The target is the bacillithiol system redox-active protein YtxJ from Acidobacteriota.

Target sequence: MPAEFKYLDTIEDFEELLEVSDERPVTVYKHSSTCGISAHLMEEMMAVDGKVNVVVVQRSRELSDHIARRSGIRHQSPQAFVFSGRKVRYQASHYAIDPSEINKNLKK

Starting nanobody, numbered sequentially along the chain: EVQLQESGGGLVQAGGSLRLSCAASGSIDSNSLMGWYRQAPGKQREVVAVIDSDGNAAYVDSVKGRFTISRDNAKNTVYLQMNSLKPEDTAVYYCNVMKSFRSAGPEWGKGTLVTVSS

Modelled complex:
């Protein structure tokens, strides 16, 4: 399935997405519109299967901080996660983000 | 609710150019990603290009160097300049504004048909 981008705005949005992760894995991508590698990572994320739930860090800093607390993984941007069963199944930041690894973790 | 209207499609010879436009109306977050997708006959809809509110653009490899996405934030309008068109670019082109996770079912518009003859 081709990538379809959705955005998360609030902590409530993210917590509802975590509930969905009980039924199927979900992808979260922290995007920085001011980070120099953001265009490259946006292009890479186009290869992810299905929905990509985007947090625009400049817009949703409270949510970005919440994700770090909730996951136990420090904030970085760009940063990508796959959540399943409300837990982190995959995480990577910057050039370590790999759409093929994301897609493998969506299929587990 | 966001409403989208694509325009600018048509029939063009290979090597030609077209410019697609999409006006978005309704409640639109100014920080949303906007983009273009396409669906060729018998294929799934695929992303073509996306652009953020600061103008950072990303493209699928098959269109890099030929297509340019741009946006006018004041008009909530996204554009796709398509140059050096090839028959494999034939598809219905859809614009998209990145919608909230909470939005009721993302509606796709009718799209605009681009046919590239050889």
């Amino acid at each position: 399935m081709p990538a379809e981008f959705k955005y998360l705005d609030t902590i409530e949005d993210f917590e509802e997405l975590l509930e969905v992760s009980d039924e199927r894995p979900v992808t979260v991508y922290k995007h920085s519109s001011t980070c120099g590698i953001s265009a490259h990572l946006m292009e890479e994320m186009m290869a992810v299967d299905g929905k990509v739930n985007v947090v625009v860090v400049q817009r949703s800093r409270e949510l970005s901080d919440h994700i770090a607390r909730r996951s136990g993984i420090r904030h970085q941007s760009p940063q990508a996660f796959v959540f399943s069963g409300r837990k982190v199944r995959y995480q990577a930041s910057h050039y370590a983000i790999d759409p093929s690894e994301i897609n493998k973790n969506l299929k587990k | 609710e966001v409403q989208l209207q694509e325009s600018g499609g048509g029939l063009v010879q290979a090597g030609g150019s077209l410019r697609l436009s999409c006006a978005a109306s309704g409640s639109i977050d100014s920080n949303s990603l906007m983009g273009w997708y396409r669906q060729a006959p018998g294929k799934q809809r695929e992303v073509v290009a996306v652009i953020d509110s600061d103008g950072n653009a990303a493209y699928v490899d098959s269109v890099k160097g030929r297509f340019t996405i741009s946006r006018d934030n004041a008009k909530n309008t996204v554009y796709l300049q398509m140059n050096s068109l090839k028959p494999e670019d034939t598809a219905v082109y859809y614009c998209n504004v990145m919608k909230s996770f909470r939005s009721a079912g993302p509606e796709w518009g009718k799209g605009t048909l681009v046919t590239v003859s050889s």

All structures and binding effects here are computed predictions, not laboratory measurements.

## Step 1: A57Y, Y59V, M98K

True or false: making A57Y, Y59V and M98K together strengthens binding?

Prediction: False; binding gets weaker, and no reliable pose emerges. In the starting design, our reference, CDR2 residues A57 and Y59 only graze the target, while M98 in CDR3 packs against the target's F5, K6, Y7 and V54. A charge in that largely hydrophobic patch may be costly, though any of the changes could contribute.

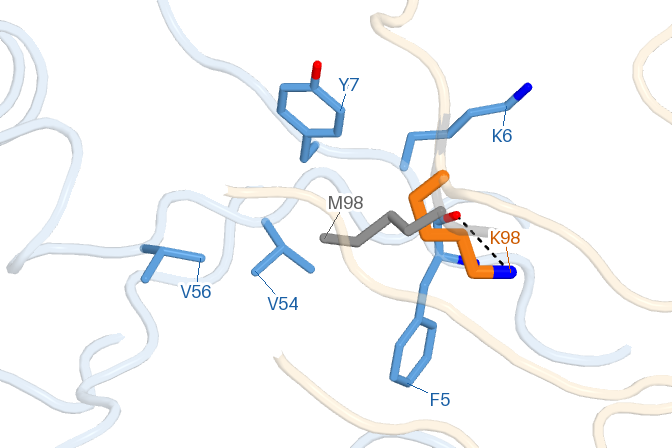
M98K near target F5, K6, Y7, V54 and V56, with the old side chain gray, the new one orange and target residues blue. These views use one predicted model apiece and draw its polar contacts as dashes; the text goes by what most predictions agree on, which may be fewer bonds.

## Step 2: S32W, A58N

What do S32W and A58N do to binding?

Prediction: They leave it about unchanged, so the reference stands. CDR1 position 32 skims target Y7 with either side chain. Binder position 58 trades packing on target M42 and E43 for packing on S38 and a hydrogen bond to A39's backbone. The pose shifts, gaining framework contacts with target P2, M42 and M46 but losing CDR1 contacts with R59, apparently an even exchange.

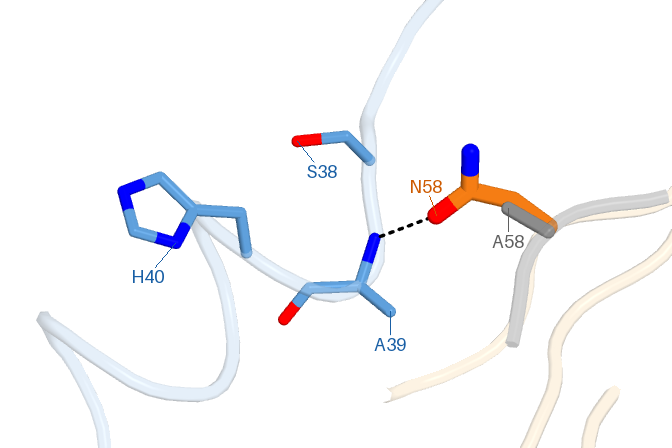
A58N near target S38, A39 and H40, with the old binder laid onto the new pose.

## Step 3: K99Y, S100Y

How do K99Y and S100Y alter recognition of the target?

Prediction: Recognition worsens sharply, with no dependable pose. In the reference's CDR3, K99 makes a backbone-to-backbone hydrogen bond with target Y7, and S100 packs against the same residue. Two bulky rings may crowd this close approach to the target's strand.

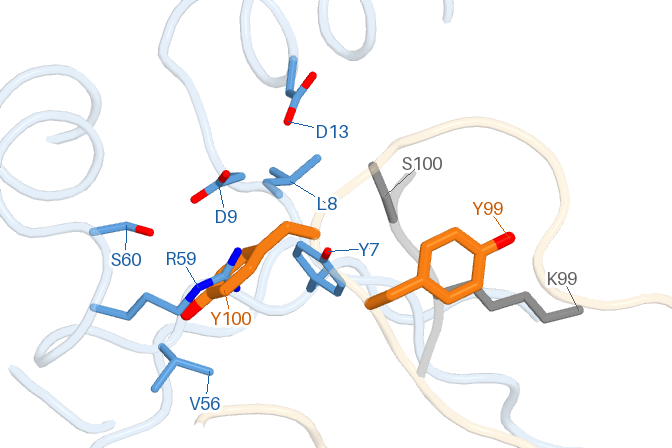
K99Y and S100Y laid onto the reference pose, near target Y7, L8, D9 and D13.

## Step 4: K99E

What is your call on K99E: keep, cut or indifferent?

Prediction: Indifferent; binding is flat, and K99 stays. Glutamate preserves the hydrogen bond to target Y7. That bond joins two backbones, which probably explains why reversing the side chain's charge matters so little.

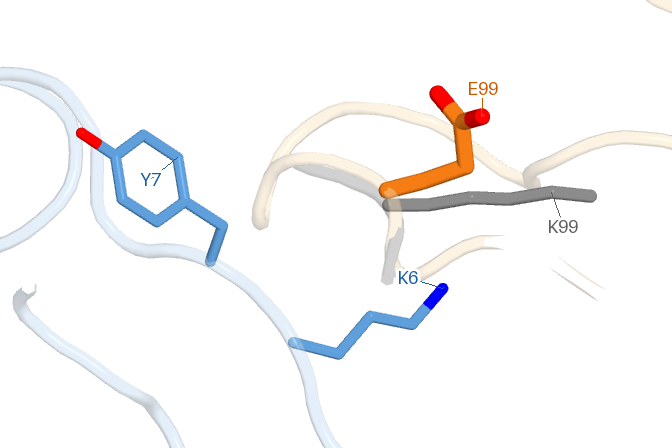
K99E beside target K6 and Y7.

## Step 5: N56D, M98D, S100F

Would dropping the variant with N56D, M98D and S100F mean missing a better binder?

Prediction: No, drop it; binding declines steeply and the pose is uncertain. Binder N56 donates a hydrogen bond to the backbone of target S33, something aspartate's side chain normally cannot do. M98D brings charge to the patch around target F5 and V54, and S100F adds bulk beside Y7. All are plausible liabilities, and none is isolated.

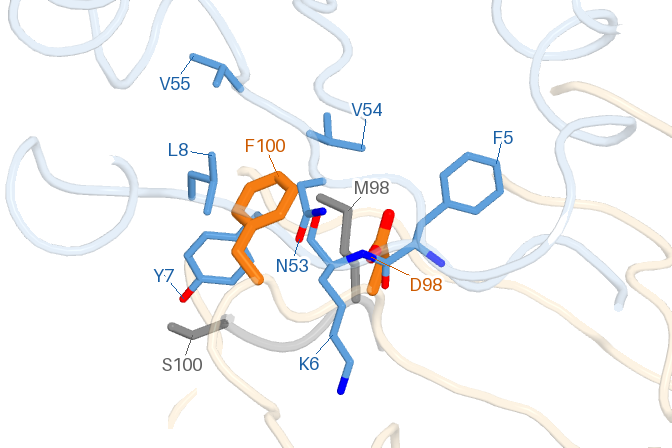
M98D and S100F laid onto the reference pose, near target F5, K6, Y7 and V54.

## Step 6: V50R, D54S, R102L

How do V50R, D54S and R102L affect the thermodynamic favourability of binding?

Prediction: It goes far down, leaving no trustworthy pose. In the reference, V50 of CDR2 rests on target F5 and M42, D54 hydrogen-bonds to S33, and R102 of CDR3 forms salt bridges with D13 and E16. Putting arginine on a greasy surface while stripping charge from beside two acids probably mismatches both sites.

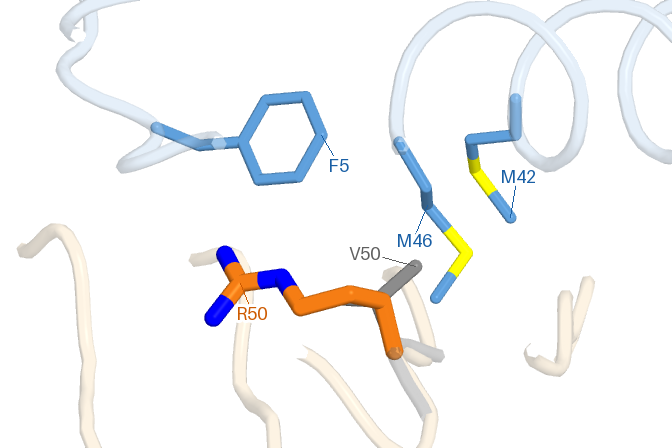
V50R laid onto the reference pose, near target F5, M42 and M46.

## Step 7: L33K, N56S

True or false: L33K with N56S tightens the complex?

Prediction: False; binding gets much weaker, and the binder cannot be placed with confidence. L33 in CDR1 lies at the edge of target M42, an unpromising neighbour for a charge. Serine at binder position 56 may also be too short to reach target S33's backbone as asparagine does.

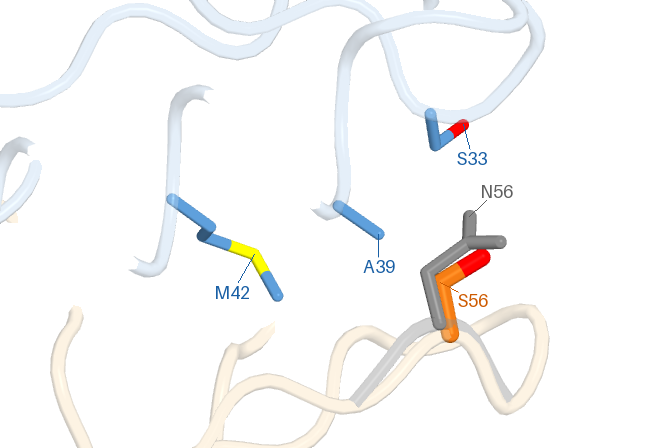
N56S laid onto the reference pose, near target S33, A39 and M42.

## Step 8: A58N, S100V

What happens to binding with A58N and S100V?

Prediction: It is impaired, and no convincing pose results. The changes replace small binder residues lying against target M42 and E43, and against Y7, respectively. A58N is tolerated alongside S32W, so suspicion leans toward the branched valine, although the combination may matter.

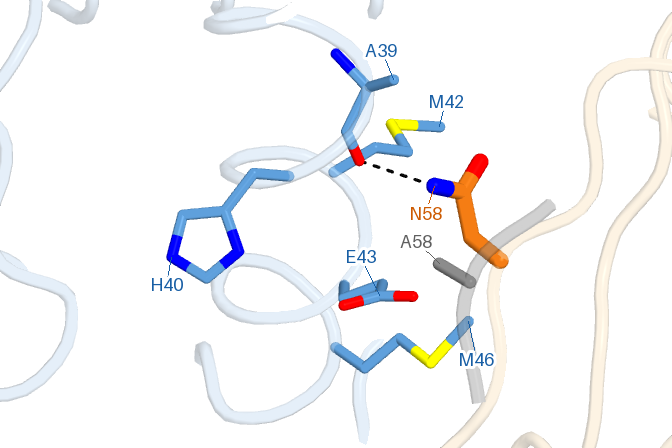
A58N near target A39, M42, E43 and M46.

## Step 9: D29P, Y59F

How does recognition change with D29P and Y59F?

Prediction: Recognition improves, and this becomes the reference. CDR1 position 29 gives up a salt bridge with target R59, and its proline packs on Y7 instead. Binder position 59, previously just brushing target E43 and M46, now hydrogen-bonds to E43 through its backbone. Proline may also steady the loop, but the credit cannot be divided.

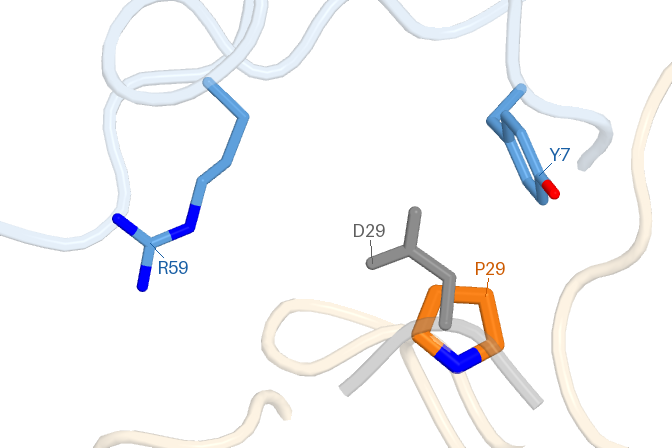
D29P near target Y7 and R59.

## Step 10: A104G

Should we keep A104G, cut it or stay indifferent?

Prediction: Indifferent; binding holds level, and A104 remains. Neither alanine nor glycine at this CDR3 position makes lasting contact with the target, so losing a methyl group seems to cost little.

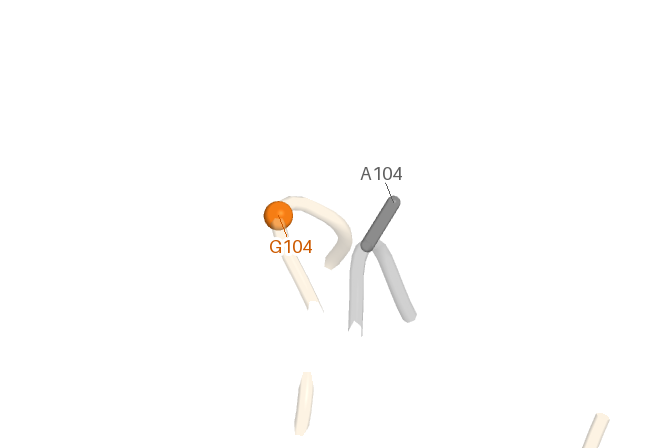
A104G, with no target residue close enough to be drawn.

## Step 11: L33F

If we leave out L33F, do we miss a better binder?

Prediction: Yes, keep it; it binds better and becomes the reference. By now binder L33 packs on target F5 and M42. Phenylalanine retains both and also reaches H31 and V54. As the only change, it earns the credit, probably because its broad ring fills this mostly nonpolar space more fully.

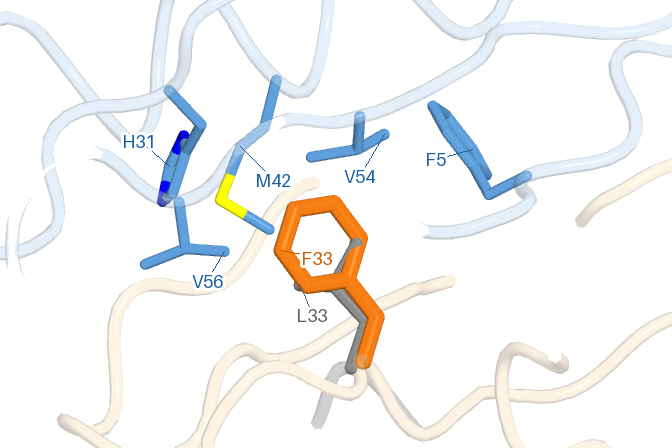
L33F among target F5, H31, M42, V54 and V56.

## Step 12: R102G

How does R102G affect the favourability of binding?

Prediction: It goes down, so R102 stays. In the reference, this arginine forms salt bridges with target E12, D13 and E16, whereas glycine holds no steady contact. Elsewhere the binder gains contacts, including F33 on target Y7, and loses others, including F33 on H31. The rearrangement apparently cannot replace the charge pairing.

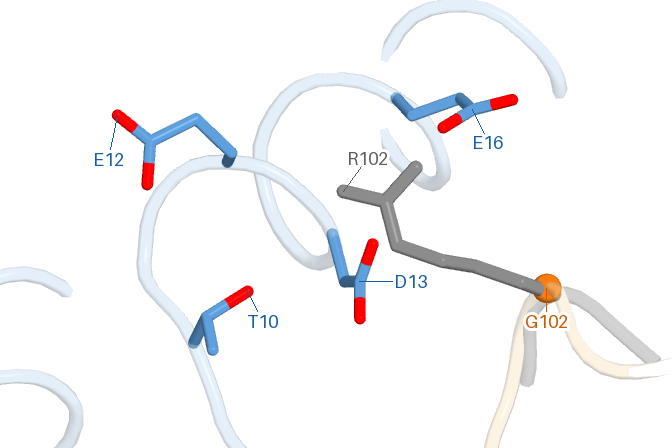
R102G near target T10, E12, D13 and E16.

## Step 13: S30F, D54N, S103A

True or false: S30F, D54N and S103A together strengthen binding?

Prediction: False; binding is essentially unchanged, and none is carried forward. Binder position 30 goes from grazing target R59 to packing on it. N54 still hydrogen-bonds to target S33, now to its backbone, while position 103 loses a hydrogen bond with target K6. Small gains and losses may cancel.

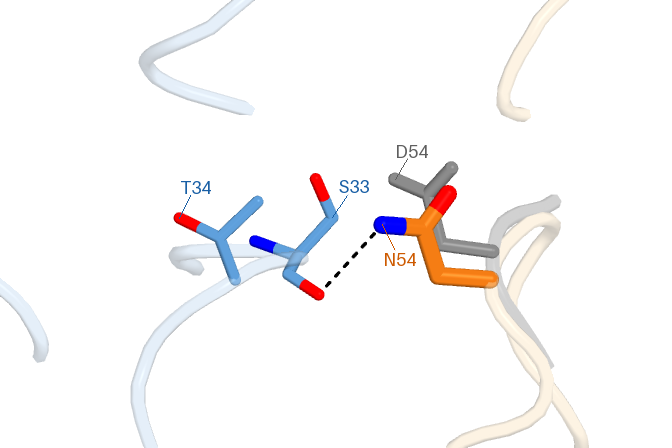
D54N beside target S33 and T34.

## Step 14: A57L

What does A57L do to binding?

Prediction: It leaves binding about the same, and we retain A57. Like alanine, leucine only skims target A39, so its extra hydrophobic surface seems to find little to cover. Minor contacts gained elsewhere, with target D13 and E43, bring no clear benefit.

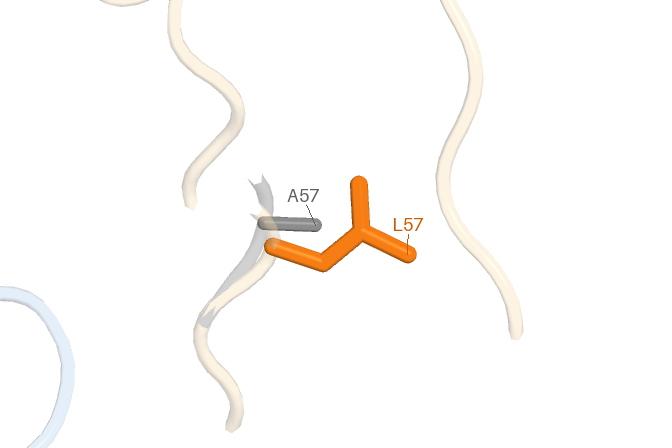
A57L, with no target residue near enough to be shown.

## Step 15: M98I, S100M

How do M98I and S100M alter the way the binder recognises its target?

Prediction: Recognition worsens greatly, and the reference stands. I98 keeps target F5 and K6 but loses Y7 and V54, suggesting that a branched side chain lacks methionine's reach. M100 touches target D9 as well as Y7. Elsewhere, binder D54 gains a salt bridge with target R59, but P29 leaves Y7 and framework Y37 loses its hydrogen bond to A3. Either change could drive the decline.

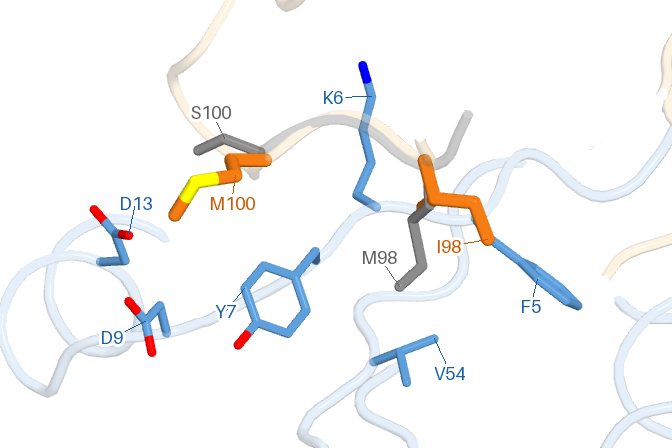
M98I and S100M near target F5, K6, Y7, D9, D13 and V54.

## Step 16: K99E, S100D, P106G

Keep, cut or indifferent: where do you put K99E with S100D and P106G?

Prediction: Keep; binding improves, and this becomes the reference. E99 preserves the backbone bond to target Y7, and D100 still packs on Y7, though close to the like charge of target D13. In CDR3, replacing P106 with glycine loosens contact with target E4, while S103 gains a backbone hydrogen bond to target K51. These contacts do not readily explain the gain. K99E alone is neutral in an earlier design, hinting at the other changes or the combination.

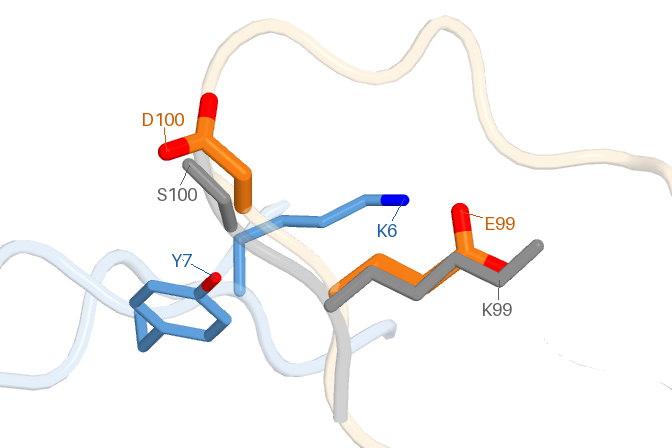
K99E and S100D beside target K6 and Y7.

## What the target asks of a binder

The best design carries D29P, L33F, Y59F, K99E, S100D and P106G. It is predicted to bind far better than the start, with a confidently modelled interface.

Final sequence: EVQLQESGGGLVQAGGSLRLSCAASGSIPSNSFMGWYRQAPGKQREVVAVIDSDGNAAFVDSVKGRFTISRDNAKNTVYLQMNSLKPEDTAVYYCNVMEDFRSAGGEWGKGTLVTVSS

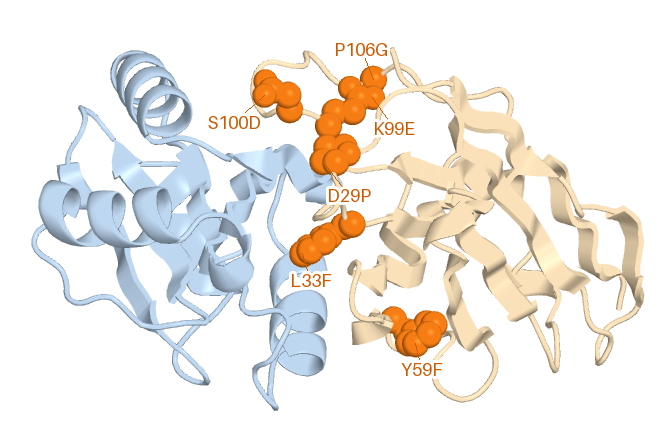
The final complex, with the target pale blue, the binder pale orange and side chains that differ from the start as orange spheres.

The predictions favor a hydrophobic centre over target F5, M42, M46 and V54, supplied by an aromatic ring at binder position 33, valine at 50 and flexible methionine at 98. Beside it, binder positions 99 and 101 pair their backbones with target Y7, P29 packs on that residue, and F101 covers target L8 and L17.

Around the edge, they favor arginine at binder position 102 facing target D13 and E16. Polar binder residues D52, D54 and N56 hydrogen-bond to target H31 and S33, and framework K64 pairs with E43, though none is tested alone. Binder positions 57, 99 and 104 show some latitude.

The patterns to avoid are removing R102, placing charge at binder positions 33, 50 or 98, and putting bulky or branched hydrophobic residues at 100, where serine and aspartate are accommodated. Only the first rests on a single change; the others are inferred from combinations predicted to weaken binding.